# Nanobody mutations against coiled-coil-helix-coiled-coil-helix domain-containing protein 7

The target is coiled-coil-helix-coiled-coil-helix domain-containing protein 7 from Polyphaga, possibly a single domain of it.

Target sequence: MKNKDAETLNPCLKEQEQTYKCFHENNFDKDACQLHIENYKTCKAFWNSVRSDRRRKGIYPLLPPVEEREHIKKEYLQAK

Starting nanobody, numbered sequentially along the chain: EVQLVESGGGLVQAGGSLRLSCVASGITLEGNNVAWYRQPPGNERDWVATISDGVTRYADSVKGRFTVSRDNAKNTLYLQMNSLEPEDTATYYCWDLDNVIWGQGTLVTVSS

Backbone model:
């Protein structure tokens, strides 16, 4: 419930939380958490590309609403 | 060179306030997940607050008393600490998740 606003603003909230959990559990060992770091960065890169494409097309909001994200994600991955 | 540099620490009486700064160079903080941690003497580093994409989160022990913010024009992360208690005594560190980098820390001592 309290995280609904966070999900609205951050499409990578779960990936972010998993990365922090890994660092907290592993004494901030970068090598131990590398997979989580890469997953988080991949998620950010994907949604930044979606924002850029939507800006180019004049579609707002640039970050899709939470309920549309699964559909839009599928569209972008299937287009190529 | 990538650096995070904390400042603003010092000695303060219980009930007082202090504002910490973390200035970044070599990276841009805007858009990154950045956080404050603290390490009390003889203890592990504890999470204090996080800011990412306009969303702030706080440890229960500081909620309502501390406020994290970011000034993108100055490439600076802030921690406003109010109603300080002796248990807030620690070295405070700035952390950037995206670049996996710590600052050097700034010492806050809260006397009773």
């Amino acid at each position: 419930m309290k995280n609904k606003d966070a999900e609205t603003l951050n499409p990578c909230l779960k990936e972010q939380e998993q990365t922090y959990k890994c660092f907290h559990e592993n004494n901030f060992d970068k090598d131990a958490c590398q997979l989580h770091i890469e997953n988080y960065k991949t998620c950010k890169a994907f949604w930044n590309s979606v924002r850029s494409d939507r800006r180019r097309k004049g579609i707002y909001p640039l970050l899709p609403p939470v309920e549309e994200r699964e559909h839009i994600k599928k569209e972008y991955l299937q287009a190529k | 060179e990538v650096q995070l540099v904390e400042s603003g620490g010092g000695l303060v009486q219980a009930g007082g306030s202090l504002r910490l700064s973390c200035v970044a160079s070599g990276i841009t903080l805007e858009g990154n997940n950045v956080a404050w941690y603290r390490q009390p003497p003889g203890n592990e580093r504890d999470w204090v607050a996080t800011i990412s994409d306009g969303v702030t989160r706080y440890a229960d022990s500081v909620k309502g008393r501390f406020t994290v913010s970011r000034d993108n024009a100055k490439n600076t992360l802030y921690l406003q600490m109010n109603s300080l208690e002796p248990e807030d005594t620690a070295t405070y560190y700035c952390w950037d998740l995206d670049n996996v980098i710590w600052g050097q820390g700034t010492l806050v001592t809260v006397s009773s």

All structures and binding outcomes here are computed predictions, and none comes from an experiment.

## Round 1: Val55 to Asp

Binder Val55, in CDR2, rests against target Ala6 and Leu9. Changing it to Asp brings a predicted gain, and the mutation enters the working design. Asp55 trades those nonpolar contacts for a hydrogen bond to target Asn10. Elsewhere, binder Asn33 gains a hydrogen bond to target Tyr40 and binder Ala35 meets target Tyr20, so the benefit may be partly indirect.

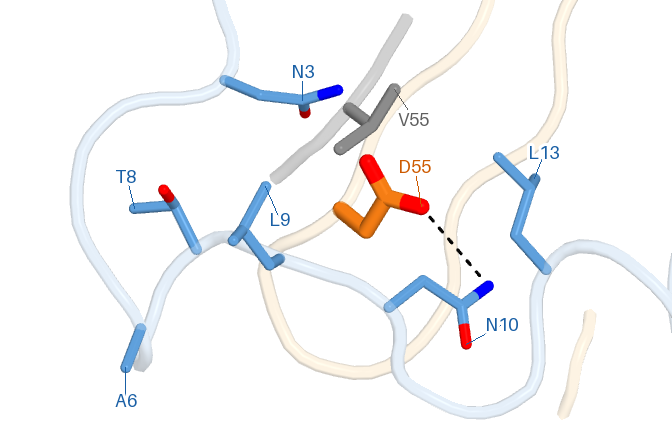
Val55 to Asp near target Ala6, Leu9 and Asn10, with the old side chain gray, the new one orange and target residues blue. Dashes in these pictures mark polar contacts in a single prediction; the description keeps to bonds found in a majority of the models.

## Round 2: Leu97 to Pro

In CDR3, binder Leu97 lies against target Thr19, Phe23 and Tyr40. Proline here is predicted to be severely damaging, so Leu stays. Pro97 touches only target Tyr20, and the backbone hydrogen bond from binder Gly31 to target Lys44 disappears. The short, rigid ring probably covers less of the aromatic surface and may distort the loop.

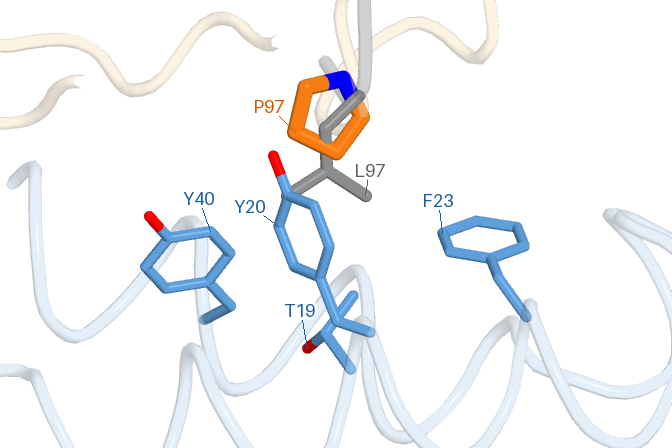
Leu97 to Pro, with target Thr19, Tyr20, Phe23 and Tyr40.

## Round 3: Val100 to Pro

Binder Val100, also in CDR3, contacts target Phe23 and Lys30. Its mutation to Pro gives a predicted loss and is dropped. Pro100 keeps target Phe23 but exchanges Lys30 for Ile37, while the contacts that binder Asn33 and Ala35 acquire in round 1 vanish. A constrained backbone may shift how the nanobody sits.

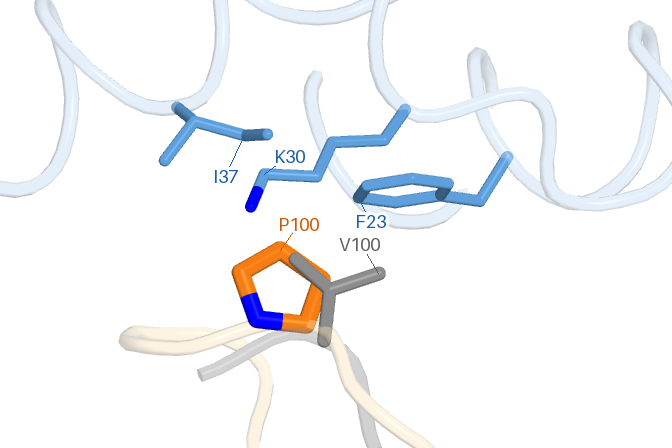
Val100 to Pro beside target Phe23, Lys30 and Ile37.

## Round 4: Arg57 to Tyr and Asp98 to Glu

Binder Arg57, in CDR2, touches target Leu13. Binder Asp98, in CDR3, has a backbone hydrogen bond to target Lys41 and a salt bridge with Lys44. Replacing them with Tyr and Glu, respectively, is predicted to be advantageous, and both mutations carry forward.

Tyr57 lies against target Leu13 and Gln16 and hydrogen-bonds to Asn10, which binder Asp55 releases. Glu98 repeats the aspartate's interactions. The new contacts suggest a role for tyrosine, but this round cannot separate the two mutations.

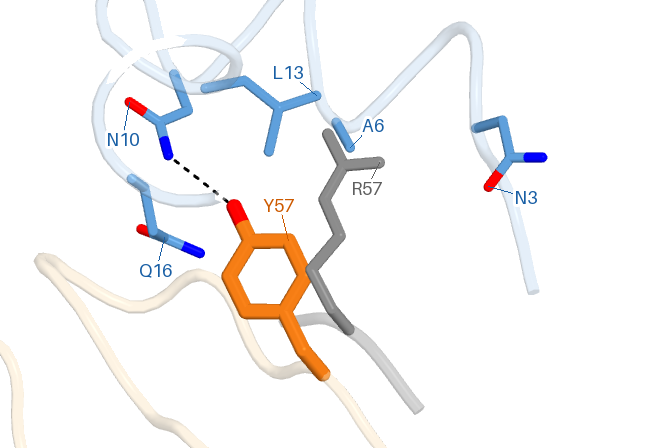
Arg57 to Tyr among target Ala6, Asn10, Leu13 and Gln16.

## Round 5: Asp55 to Ile

Binder Asp55 now touches only target Leu9. Ile in its place yields a predicted gain and joins the working design. It contacts both Leu9 and Asn10 of the target. With binder Tyr57 supplying the hydrogen bond to Asn10, a nonpolar side chain plausibly suits the neighboring leucine better than an unpaired charge does.

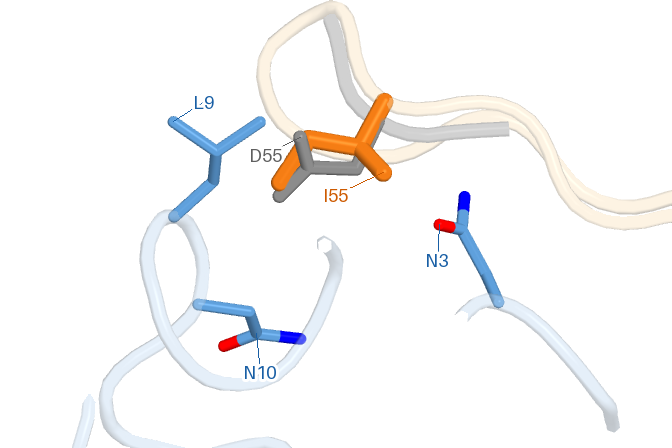
Asp55 to Ile, with target Asn3, Leu9 and Asn10.

## Round 6: Asn33 to Ile and Glu98 to Asp

Binder Asn33, in CDR1, hydrogen-bonds to target Gln16, Tyr20 and Tyr40, while binder Glu98 engages target Lys41 and Lys44. Ile at 33 together with Asp at 98 produces a large predicted loss, and neither is kept. The complex cannot be modelled reliably, so the new contacts are unknown. Isoleucine's side chain cannot form asparagine's hydrogen bonds, a plausible cause that this pair does not isolate.

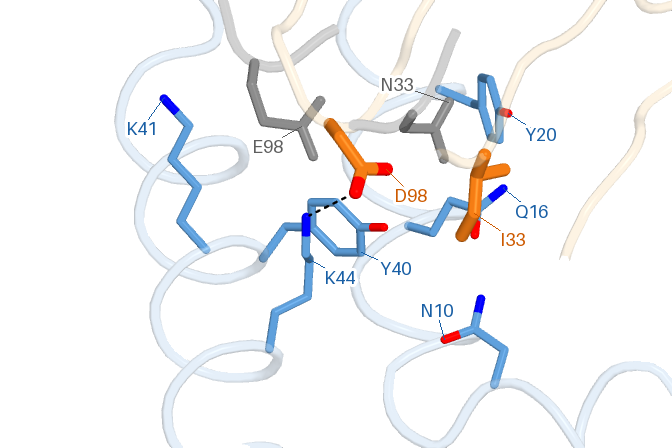
Asn33 to Ile and Glu98 to Asp, with target Gln16, Tyr20, Tyr40, Lys41 and Lys44.

## Round 7: Leu97 to Phe and Val100 to Leu

In the working design, Leu97 meets target Thr19, Tyr20 and Tyr40, and Val100 meets target Phe23 and Lys30. Enlarging them to Phe and Leu is predicted to be strongly damaging, and the pair is discarded. Both positions keep their partners, and Leu100 adds target Ile37. The contacts do not explain the loss, although crowding is possible.

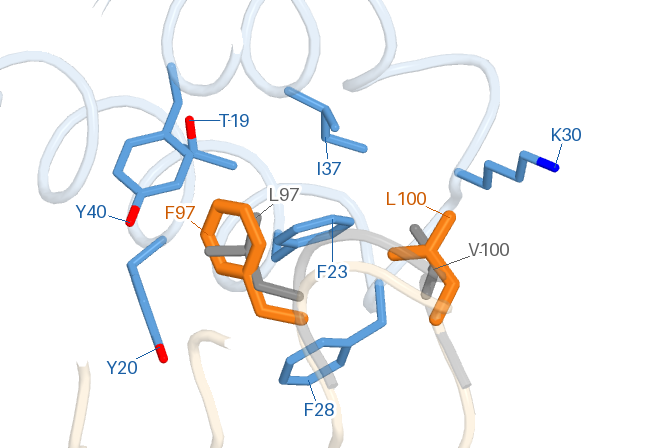
Leu97 to Phe and Val100 to Leu near target Thr19, Tyr20, Phe23, Lys30, Ile37 and Tyr40.

## Round 8: Thr56 to Met

Binder Thr56, in CDR2, only grazes target Asn3. Met is predicted to be tolerated, with no clear change, so the working design retains Thr. Met56 finds no lasting partner on the target, which suggests that this side chain contributes little to the interface.

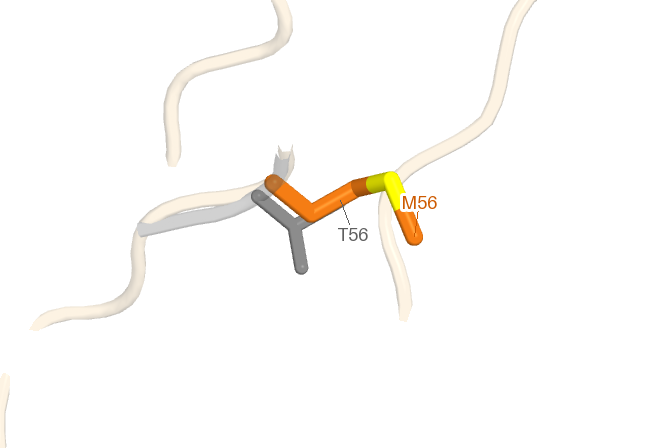
Thr56 to Met, with no target residue near enough to be drawn.

## Round 9: Asn33 to Ser

Ser replaces binder Asn33, which hydrogen-bonds to target Gln16, Tyr20 and Tyr40 and nestles against both rings. The result is a predicted loss, and Asn stays. Ser33 preserves only the bond to Tyr20, though binder Ser52 picks up target Gln16. Serine is polar but probably too short to bridge the same partners as the amide.

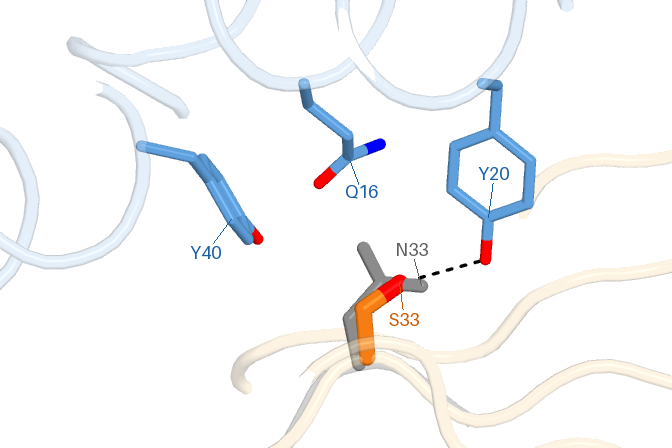
Asn33 to Ser facing target Gln16, Tyr20 and Tyr40.

## Round 10: Leu97 to Phe

Binder Leu97, against target Thr19, Tyr20 and Tyr40, now changes to Phe on its own. This is predicted to be damaging and is not adopted. Phe97 has the same partners, and binder Asp53 even gains a salt bridge with target Lys44, so the cause may be ring shape or bulk. The loss is smaller than in round 7, implying that Leu100 adds to the cost there.

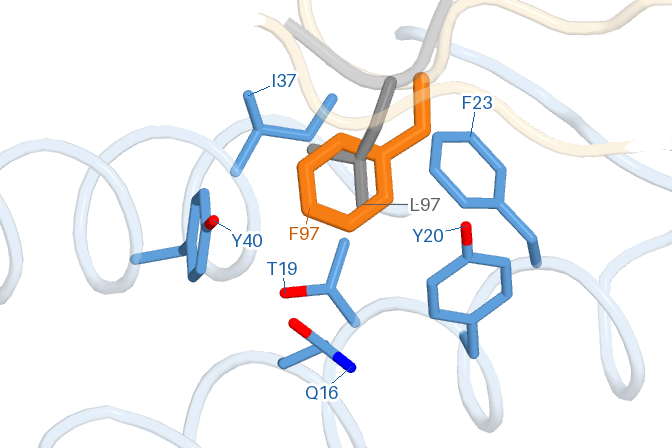
Leu97 to Phe among target Thr19, Tyr20, Phe23 and Tyr40.

## Round 11: Leu97 to Ile

Binder Leu97 becomes its isomer Ile, moving the branch point of the side chain that meets target Thr19, Tyr20 and Tyr40. A predicted loss follows, and Leu remains. Ile97 holds target Thr19 and Tyr20 but touches Phe23 in place of Tyr40. Shape appears to matter here even when size and hydrophobicity are conserved.

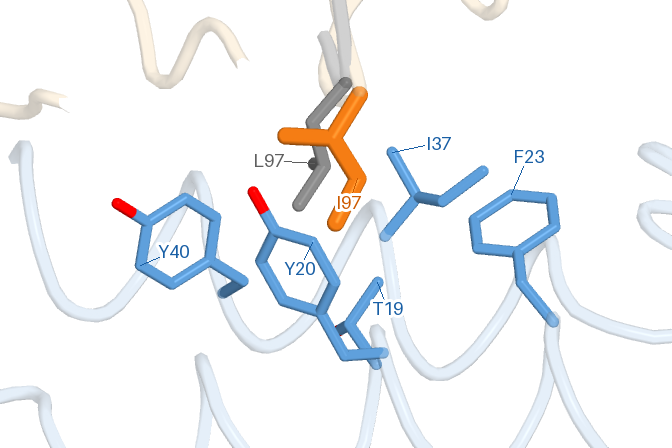
Leu97 to Ile, with target Thr19, Tyr20, Phe23 and Tyr40.

## Round 12: Ile55 to Phe and Val100 to Leu

Binder Ile55 contacts target Leu9 and Asn10, and binder Val100 contacts target Phe23 and Lys30. With Phe and Leu in their places, the predicted loss is large, and the working design is unchanged. Phe55 keeps only target Leu9, while Leu100 again reaches target Ile37. Nearby, binder Leu97 slips from target Tyr20 to Phe23, and binder Glu98 loses its packing against target Lys41. Added bulk may displace CDR3, but each mutation's share is unresolved.

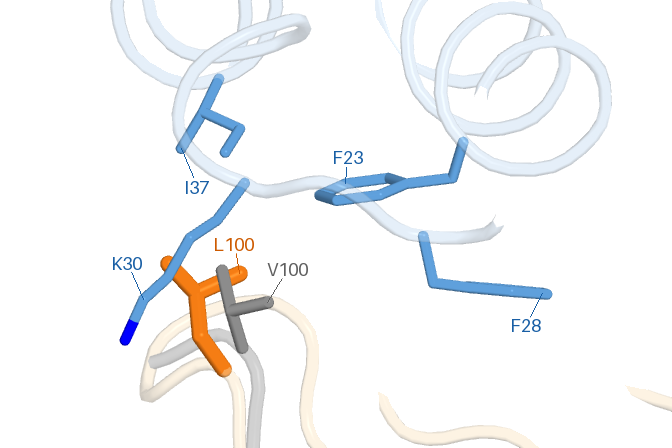
Val100 to Leu beside target Phe23, Phe28, Lys30 and Ile37.

## Round 13: Ile55 to Tyr

Tyr takes the place of binder Ile55, next to target Leu9 and Asn10. The mutation is predicted to be damaging and is set aside. Tyr55 touches Leu9 and hydrogen-bonds to its backbone, but leaves Asn10, and binder Tyr57 loses target Ala6. As with Phe55, an aromatic ring seems to fit this spot less closely than Ile.

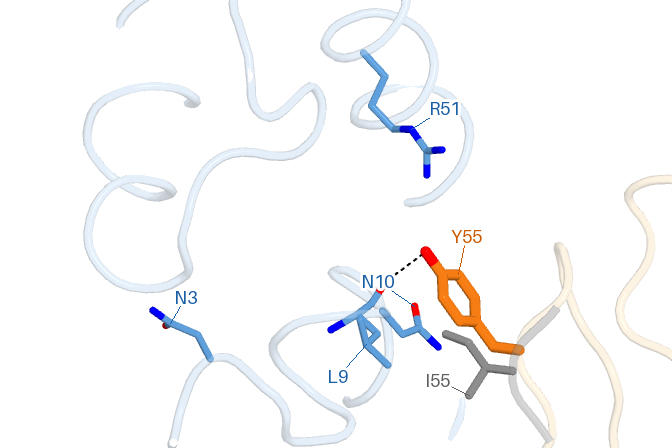
Ile55 to Tyr near target Asn3, Leu9, Asn10 and Arg51.

## Round 14: Val100 to Ile

Binder Val100, in contact with target Phe23 and Lys30, grows by one carbon to Ile. The outcome is a predicted loss, so Val is retained. Ile100 keeps both partners and adds target Ile37, leaving no obvious explanation in the contacts. Pro, Leu and Ile all reach Ile37 in designs that fare worse, so that extra contact is no sign of a better fit.

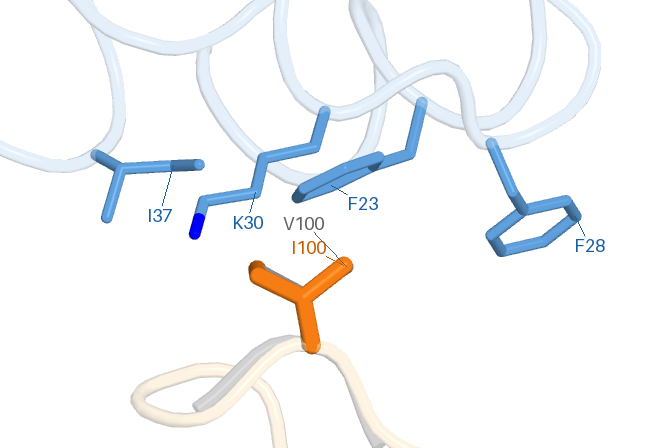
Val100 to Ile, with target Phe23, Phe28, Lys30 and Ile37.

## Round 15: Tyr57 to Arg

Binder Tyr57 spans target Ala6, Leu13 and Gln16 and hydrogen-bonds to Asn10. Restoring the original Arg causes a large predicted loss, and Tyr stays. Arg57 exchanges all these contacts for a salt bridge with target Glu17. Hydrogen bonds from binder Asn33 and Ser52 to target Tyr40, and from binder Thr50 to target Tyr20, also disappear. Tyrosine may therefore help seat the wider interface.

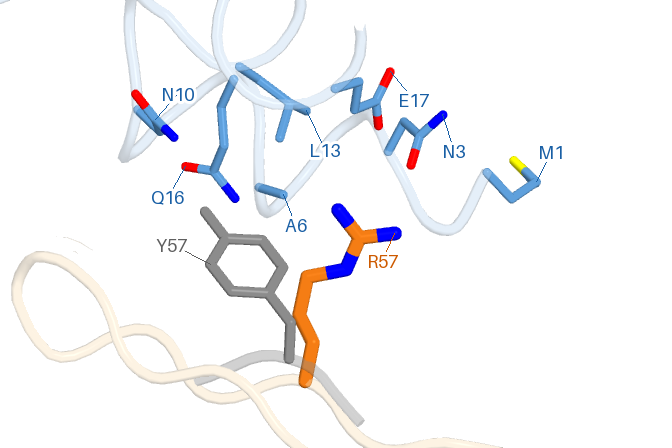
Tyr57 to Arg among target Ala6, Asn10, Leu13, Gln16 and Glu17.

## Round 16: Tyr57 to Leu

Mutating binder Tyr57 to Leu removes the ring lying on target Ala6, Leu13 and Gln16, along with the hydroxyl near Asn10. This is predicted to be damaging and is not carried forward. Leu57 merely brushes the ring's former partners and makes no hydrogen bond, suggesting that a nonpolar side chain needs more reach here.

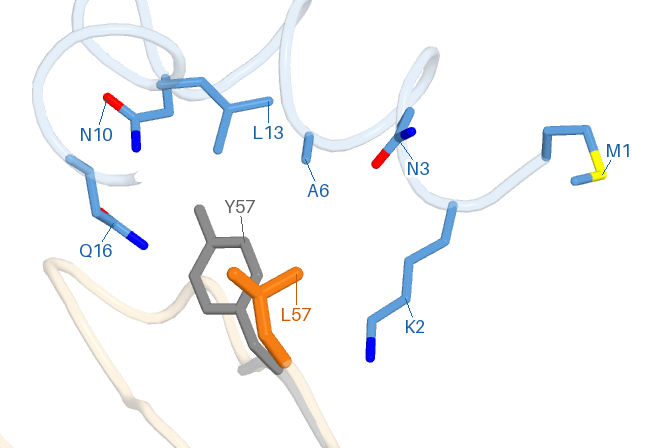
Tyr57 to Leu, with target Ala6, Asn10, Leu13 and Gln16.

## Round 17: Tyr57 to Phe

Phe keeps the ring of binder Tyr57 but lacks the hydroxyl that bonds to target Asn10. It gives a predicted loss, leaving Tyr in the working design. Phe57 still contacts target Ala6, Leu13 and Gln16, so the missing hydrogen bond is the likeliest cause.

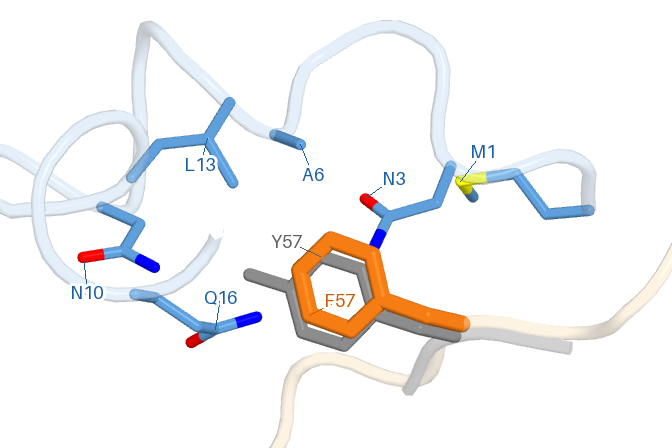
Tyr57 to Phe beside target Ala6, Asn10, Leu13 and Gln16.

## Round 18: Glu98 to Asp

Binder Glu98 lies against target Lys41, makes a backbone hydrogen bond to it and pairs with target Lys44. Shortening it to Asp is predicted to be tolerated, with essentially no change, and Glu is kept. Asp98 makes the same interactions, so either acid seems to serve. This points to Tyr57 as the source of the gain in round 4, and to Ile33 as the source of the loss in round 6.

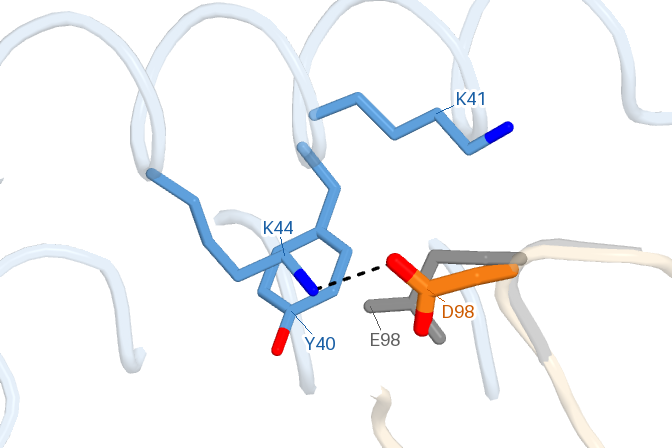
Glu98 to Asp near target Tyr40, Lys41 and Lys44.

## The final design

The best design is the working design from round 5. It differs from the start by Val55 to Ile, Arg57 to Tyr and Asp98 to Glu, which together give a large predicted gain and a confidently modelled interface.

Final sequence: EVQLVESGGGLVQAGGSLRLSCVASGITLEGNNVAWYRQPPGNERDWVATISDGITYYADSVKGRFTVSRDNAKNTLYLQMNSLEPEDTATYYCWDLENVIWGQGTLVTVSS

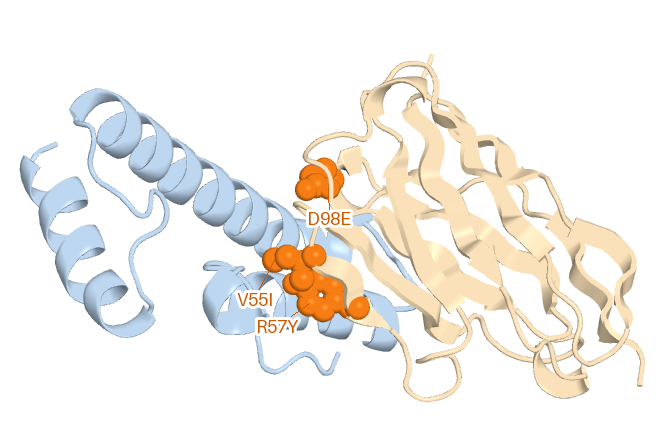
The whole final complex, with the target pale blue, the binder pale orange and side chains that differ from the start as orange spheres.

## What this target wants from a binder

The predictions favor a close fit around target Tyr20, Phe23 and Tyr40. Asn is preferred at binder position 33, where it hydrogen-bonds to both tyrosines and target Gln16. In CDR3, Leu97 and Val100 supply nonpolar shapes that no tested substitute matches. Binder Tyr37, Trp95 and Trp102 add aromatic contacts around target Phe28, though their importance is untested.

Toward the target's N-terminus, the predictions favor Tyr at binder position 57, with its ring on target Leu13 and its hydroxyl bonded to Asn10. Alongside that tyrosine, aliphatic Ile is the best residue tried at 55. Either Asp or Glu at 98 complements target Lys44, and binder position 56 accepts Thr or Met.

The predictions argue against Ile or Ser at 33, aromatic rings at 55, Arg, Leu or Phe at 57, and proline, extra bulk or altered branching at 97 and 100.